Fitting a nanobody to a greasy patch on GlcG

Oily side chains offer a binder plenty to pack against but little sense of direction, while polar groups offer direction but must give up water to make a bond. This site on the GlcG protein poses both problems, with helical leucines and phenylalanine lying beside loops that carry exposed backbone and an arginine. Nothing here is measured in a lab: the structures are computed, and each outcome is a prediction drawn from the modelled interface.

The target sequence is MKGLTLERADRLASHALAEGGRRGFAPLAVAVLDAGGNTIVAKRGDGAGHLRIAIAEGKAWGALGLGLNTRDIVALSHQIPQFVAALAATSGGRVLPSPGGLILREGEEVLGAIGLSGDTGDNDEICAHAALEAEGLTPLPARF

The starting nanobody is EVQLVESGGGLVQAGGSLRLSCVASGITVSRRILAWYRQPPGNERDWVATIFREVPVEADSVKGRFTVSRDNAKNTLYLQMNSLEPEDTATYYCWDVHTNIWGQGTLVTVSS

Here is the predicted structure of the unmutated complex.
């Protein structure tokens, strides 16, 4: 498996949850996917609701599928809401216009994506960024 | 490097048809979110249509009259415009969402 090992994905997931704990955010779920959109690891923090894993996976999956971080999908949903709605419907709800999904890069290479759910989308995204920083990875640059 | 070049605009009578082209270089259209926008004289740009892979979506104001498509072999985005109305008069632009790059535009004038 090129790029993102289970061990590294596990550290990314743990860093994200730990950051949420340090900041006093609501309990989070996290998912880390490879570049093909396959889940490598998913974790539900204690007390996180039962929908949060699916939402975290959807954020990461939708980001990879569109080639946009979920914050950029939010911006796109404001510009072209009919298009984003059509993608959400055809993907079974896995194109989620809510922050907290980031495409992961090492240099210029896309390794996969991380998604978080449990607090506000902004707070979910903060935890995603913290995880990337801890592992020396960068997110796909913002488009909007 | 990345360029989008629109063509196919011109003067047409109401009820007529035109086909706009947007030829891309520096990107491959097959995996892009590509859109058509138009800017009527003295107004802001309005969304017309978007295509991603095999999913075209047209704005309600042009639905049934305009069709967005692409030809991957020619690296080209198309807008087929039928049953044109004077309110369709605008400069038409193509847009690549992933690079946030716009073409120069092509003018469509629909006379009554």
């Amino acid at each position: 498996m090129k790029g993102l090992t289970l061990e590294r994905a596990d550290r990314l997931a743990s860093h994200a949850l730990a950051e949420g704990g340090r900041r006093g955010f609501a309990p989070l779920a996290v998912a880390v996917l490879d570049a093909g959109g396959n889940t490598i690891v998913a974790k539900r923090g204690d007390g996180a609701g039962h929908l949060r894993i699916a939402i975290a996976e959807g954020k990461a999956w939708g980001a990879l599928g569109l080639g946009l971080n979920t914050r950029d999908i939010v911006a796109l949903s404001h510009q072209i809401p009919q298009f984003v709605a059509a993608l959400a419907a055809t993907s079974g709800g896995r194109v989620l216009p809510s922050p907290g999904g980031l495409i992961l890069r090492e240099g210029e290479e896309v390794l996969g994506a991380i998604g978080l759910s449990g607090d506000t989308g902004d707070n979910d995204e903060i935890c995603a960024h913290a995880a990337l920083e801890a592992e020396g990875l960068t997110p796909l640059p913002a488009r909007f | 490097e990345v360029q989008l070049v629109e063509s196919g605009g011109g003067l047409v009578q109401a009820g007529g048809s035109l086909r706009l082209s947007c030829v891309a270089s520096g990107i491959t259209v097959s995996r892009r979110i590509l859109a058509w926008y138009r800017q009527p004289p003295g107004n802001e740009r309005d969304w017309v249509a978007t295509i991603f892979r095999e999913v075209p979506v047209e704005a309600d104001s042009v639905k049934g009259r305009f069709t967005v498509s692409r030809d991957n072999a020619k690296n080209t985005l198309y807008l087929q415009m039928n049953s044109l109305e004077p309110e369709d008069t605008a400069t038409y632009y193509c847009w690549d969402v992933h690079t946030n790059i716009w073409g120069q535009g092509t003018l469509v004038t629909v006379s009554s």

Numbering runs sequentially along each chain, without an antibody scheme. At the start, the binder's I33 in CDR1 and T50, F52 and V57 in CDR2 gather around the target's F83. Framework residues Y37 and W47 meet the target's Q79, I80 and Q82. In CDR3, W95 and V97 touch the target's F144, while H98 and N100 make hydrogen bonds to its loops. Each trial makes one or more swaps in the best design so far, called the reference.

Is the I33V/V57L variant predicted to bind less well than the reference? Yes, less well. L57 keeps the old valine's contacts with the target's Q82 and F83, but the shorter V33 holds only F83 and lets go of L66. That lost reach may be the cost, though the swaps are not tested separately.

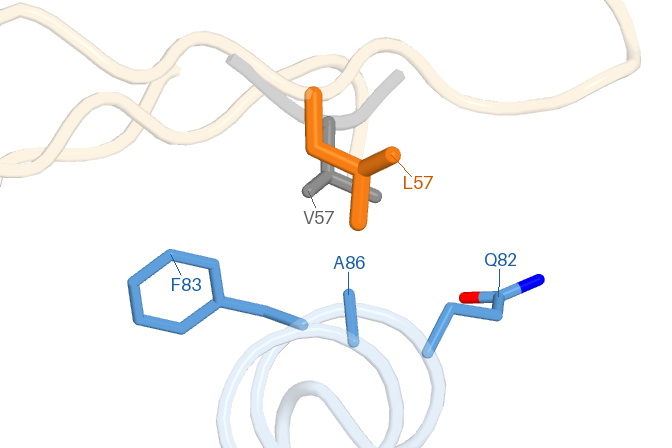
V57L beside the target's Q82, F83 and A86, with the old side chain gray, the new one orange and target residues blue. Here and below, any dashes link polar atoms that lie close in one sampled model; only those that persist from model to model count as bonds in the text.

True or false: P56I/H98N makes a weaker predicted binder? False, it makes a stronger one. Position 56 in CDR2 has no lasting target contact either way, though its neighbor V55 now meets the target's F83. N98 gives up histidine's packing on the target's G67 and L68, but still bonds to the L66 backbone and, through its own backbone, to R143. Either swap could be responsible, and both enter the reference.

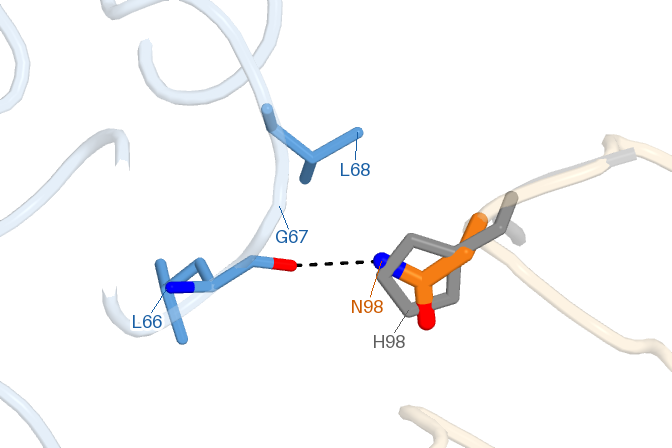
H98N beside the target's L66, G67 and L68.

Would I33P/F52L be expected to impair recognition of the target? It would. P33 still touches the target's L66 and F83, while L52 keeps F83 but trades L66 for L87. Despite new contacts elsewhere, the binder's V55 loses the target's F83 and V97 loses F144, suggesting a poorer fit around both rings.

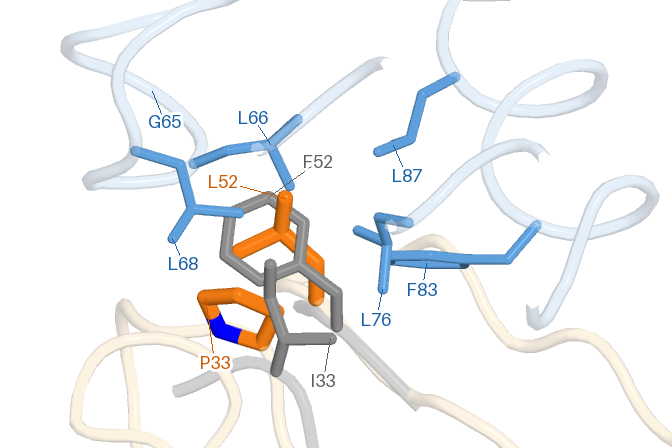
F52L and I33P with the target's L66, L76, F83 and L87.

Does V55P/N98L damage modelled binding? It does, badly, and no reliable pose emerges. V55 had rested on the target's F83 and L87, and proline may constrain its loop. Leucine at 98 cannot make asparagine's side-chain bond to the target's L66 backbone. Either change could explain the drop.

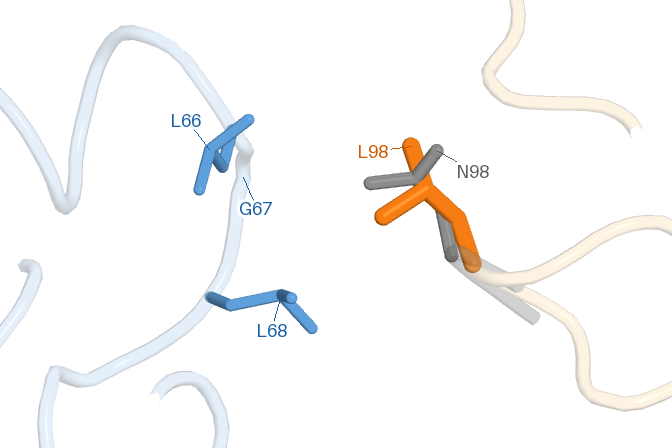
N98L near the target's L66, G67 and L68.

Is N98Q a stronger predicted binder than the reference? No, about equivalent. The longer amide preserves the bonds to the target's L66 and R143 and adds packing on L68. Keeping the hydrogen bonding seems to matter more than adding contact, and N98 stays.

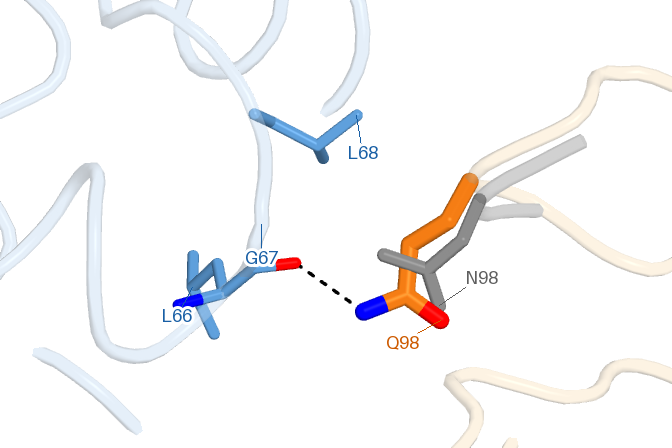
N98Q beside the target's L66, G67 and L68.

Is the V97F variant expected to bind less well? Yes, far less well. Valine sits against the target's L76 and F144, and with phenylalanine the model finds no convincing pose. A rigid ring is probably too bulky for this space.

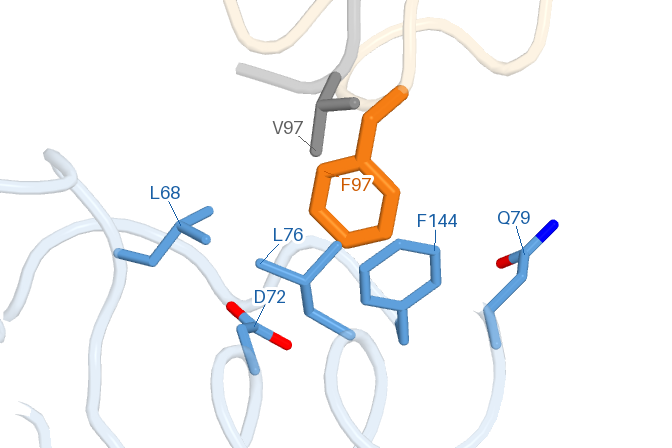
V97F among the target's L68, L76, Q79 and F144.

True or false: N98Y weakens predicted binding? True. Tyrosine packs against the target's G67 and R143 and hydrogen-bonds to R143, but the bond to the L66 backbone disappears. Since histidine, asparagine and glutamine all make that bond, its loss is a likely explanation.

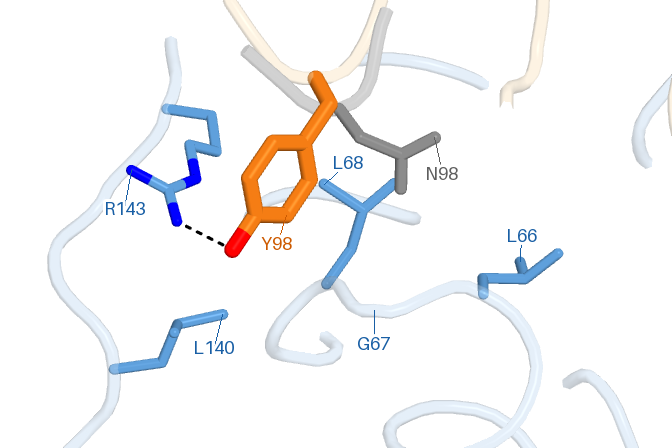
N98Y with the target's L66, G67, L68 and R143.

Would W95T/N98D impair recognition in the model? Yes, severely. T95 loses tryptophan's contact with the target's F144, and D98 forms a salt bridge with R143 while abandoning L66. The pose shifts: the binder's I33 and F52 leave the target's F83, and its R32 comes close to the like-charged R143. A new salt bridge does not guarantee a better interface.

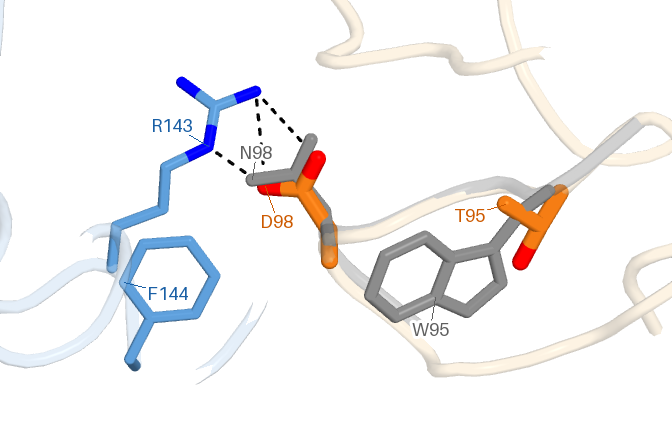
N98D and W95T near the target's R143 and F144, with the old binder laid onto the new pose.

Does R32H harm predicted binding? It doesn't; binding improves, and H32 joins the reference. Neither residue at this CDR1 position makes steady contact with the target, although the binder's W95 now reaches the target's L76. The effect may be indirect, through loop shape or reduced positive charge, but the contacts do not settle it.

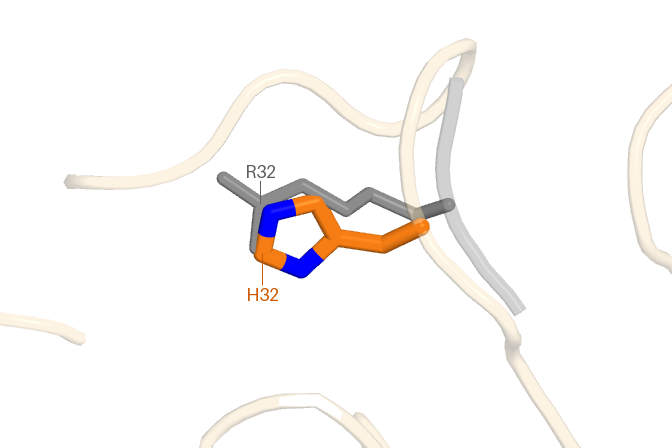
R32H, with no target residue close enough to be drawn.

Is T50W/N98Q expected to bind more strongly than the reference? No, about the same, so neither swap is kept. Threonine touched only the target's F83, and tryptophan adds L76 and I80. Q98 keeps the bond to the target's L66 and touches L68, but drops the bonds to G67 and R143. The binder's W95 also loses the target's L76 and F144, so gains and losses may cancel.

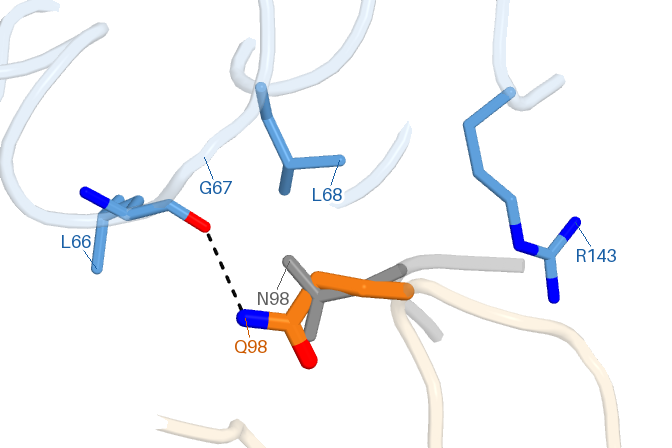
N98Q with the target's L66, G67, L68 and R143.

Does the V55M/N100L variant bind less well in the model? Yes, much less well. M55 extends valine's contacts to the target's A86 and T90. L100 still lies against the target's R143 and F144 but lacks asparagine's bond to the R143 backbone. That missing bond is a plausible cause, though the pairing leaves it unproven.

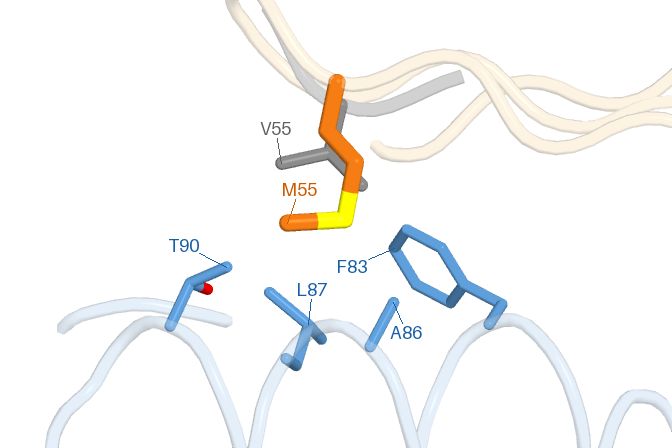
V55M beside the target's F83, A86, L87 and T90.

True or false: V97M/N100V makes a weaker predicted binder? True, and by a wide margin. M97 retains valine's partners, the target's L76 and F144, while V100 loses both the bond to the R143 backbone and the F144 contact. The binder's W95 also slips off the target's L76. Crowding at 97, lost polarity at 100, or both could be at work.

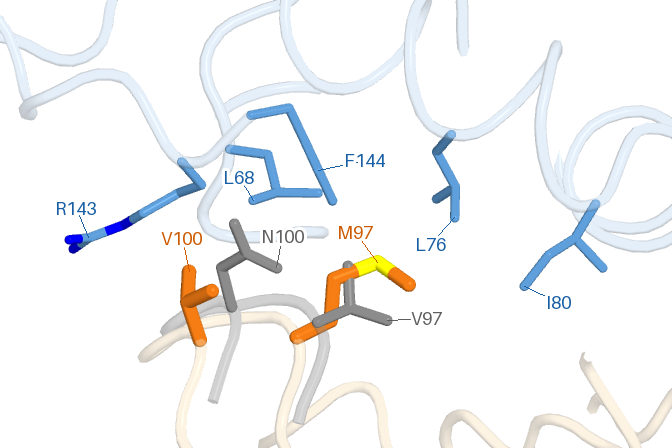
V97M and N100V with the target's L68, L76, R143 and F144.

Would F52D be expected to impair recognition? Yes, greatly. Phenylalanine spans the target's L66 and F83, whereas aspartate touches only F83, and the binder's V55 loses that ring too. Replacing a broad hydrophobic surface with a small charged group probably sacrifices packing and makes it costly to shed water.

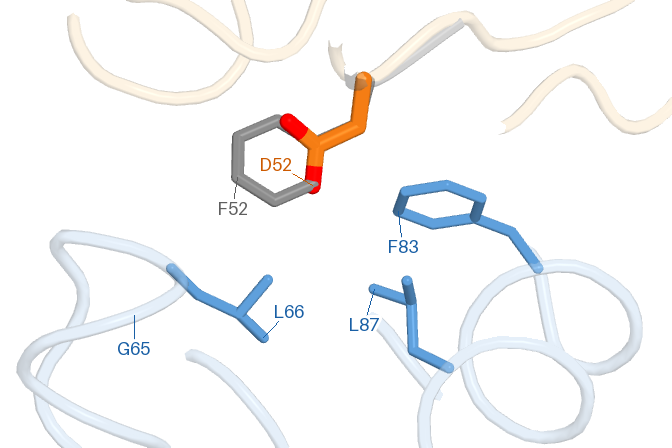
F52D near the target's G65, L66, F83 and L87.

Does V97M/N100W damage predicted binding? It does, heavily, leaving no dependable pose to inspect. Both swaps add bulk where V97 and N100 met the target's F144, and tryptophan replaces the amide that bonded to the R143 backbone. Their separate effects are unknown.

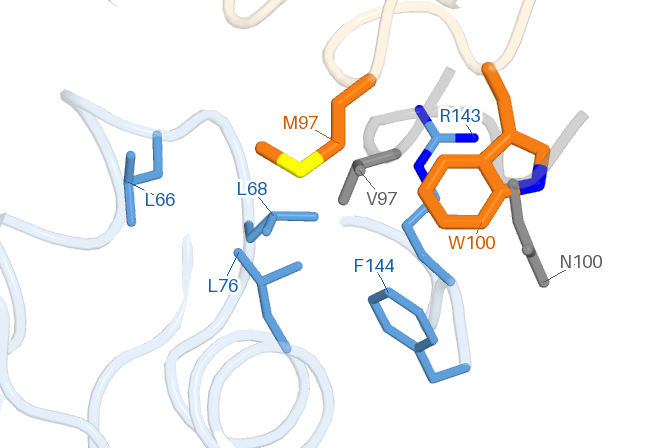
V97M and N100W near the target's L68, L76, R143 and F144.

Is V55E a stronger binder in the model? No, roughly equivalent, and V55 stays. Glutamate keeps contact with the target's L87 and loses F83. Position 55 probably lies at the rim, where a charge can stay in water.

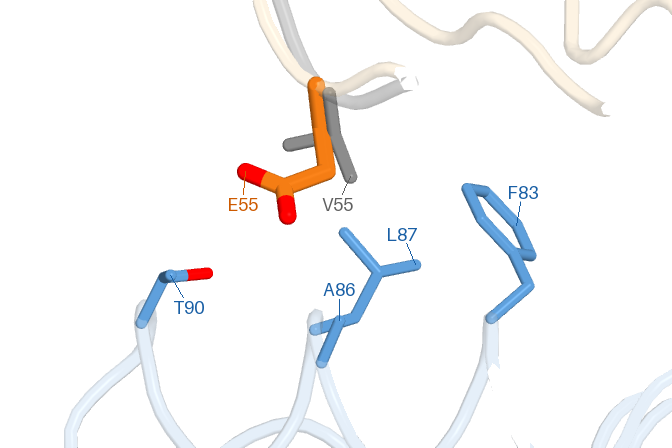
V55E beside the target's F83, A86, L87 and T90.

Is the V55F/W95H variant predicted to bind less well? Yes, less well. F55 keeps the target's L87 and trades F83 for T90. H95 only grazes the target's F144, where tryptophan covered both it and L76. Given the tolerance for glutamate at 55, the smaller ring at 95 is the likelier cause.

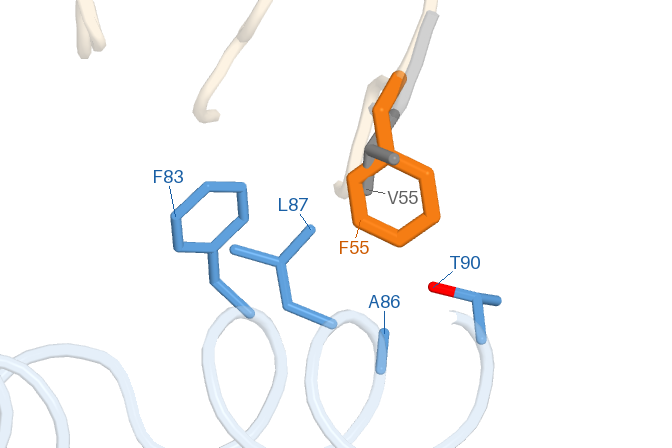
V55F beside the target's F83, A86, L87 and T90.

True or false: I33V/V97L weakens modelled binding? True, sharply. V33 again loses the target's L66, as does the binder's F52. L97 keeps the target's L76, trades F144 for L68 and bonds through its backbone to R143, while the binder's N100 loses its own bond there. Even conservative swaps seem able to unsettle their neighbors.

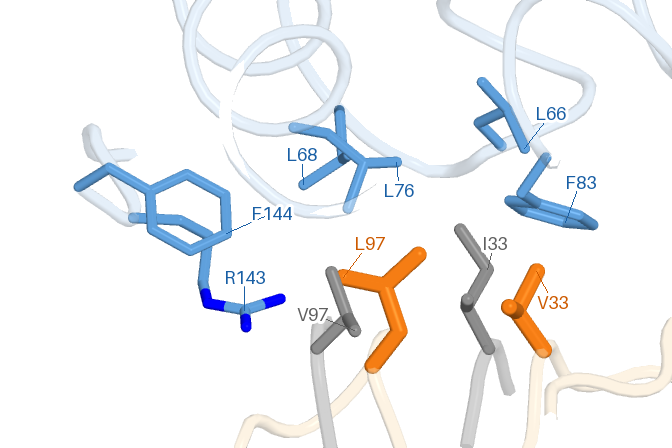
V97L and I33V with the target's L66, L68, L76, F83, R143 and F144.

Would I33L/T99W impair predicted recognition? It would, greatly. L33 keeps isoleucine's contacts with the target's L66 and F83, and W99 in CDR3 lies against the target's R143, which threonine only brushed. These contacts do not explain the decline.

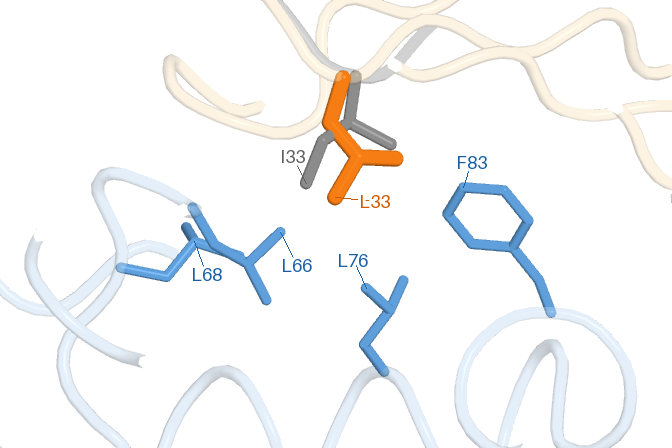
I33L among the target's L66, L68, L76 and F83.

The best design overall carries R32H/P56I/H98N. It is predicted to bind far better than the starting nanobody, with moderate confidence in the modelled interface.

Its sequence is EVQLVESGGGLVQAGGSLRLSCVASGITVSRHILAWYRQPPGNERDWVATIFREVIVEADSVKGRFTVSRDNAKNTLYLQMNSLEPEDTATYYCWDVNTNIWGQGTLVTVSS

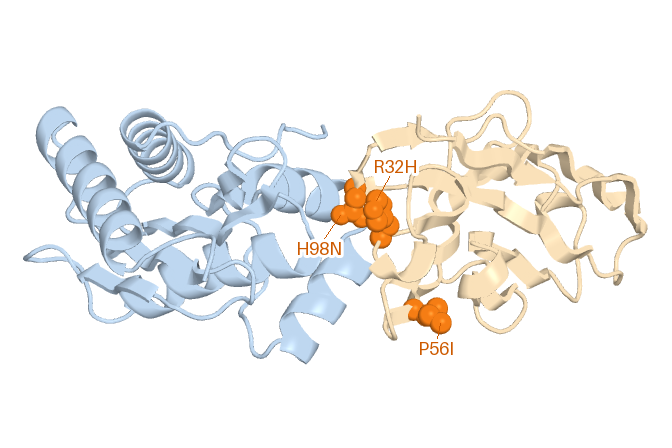
The final complex, with the target pale blue, the binder pale orange and the side chains that differ from the start shown as orange spheres.

The predictions favor two hydrophobic clusters with hydrogen bonds alongside. In one, the binder's I33 and aromatic F52 span the target's L66 and F83, supported by T50, V55 and V57, with W47 on the target's I80 and Q82. In the other, the binder's large W95 and compact V97 cover the target's L76 and F144. Position 98 suits a neutral hydrogen-bond donor, such as asparagine or glutamine, that reaches the target's L66 backbone. Position 100 appears to suit asparagine bonded to the target's R143 backbone, although it was only changed alongside other swaps.

Away from direct contact, the predictions favor histidine over arginine at binder position 32, and there seems to be some latitude at 50 and 55. They argue against charge at 52, extra bulk at 97 and greasy replacements at 98 or 100, and more tentatively against shrinking 33 or 95.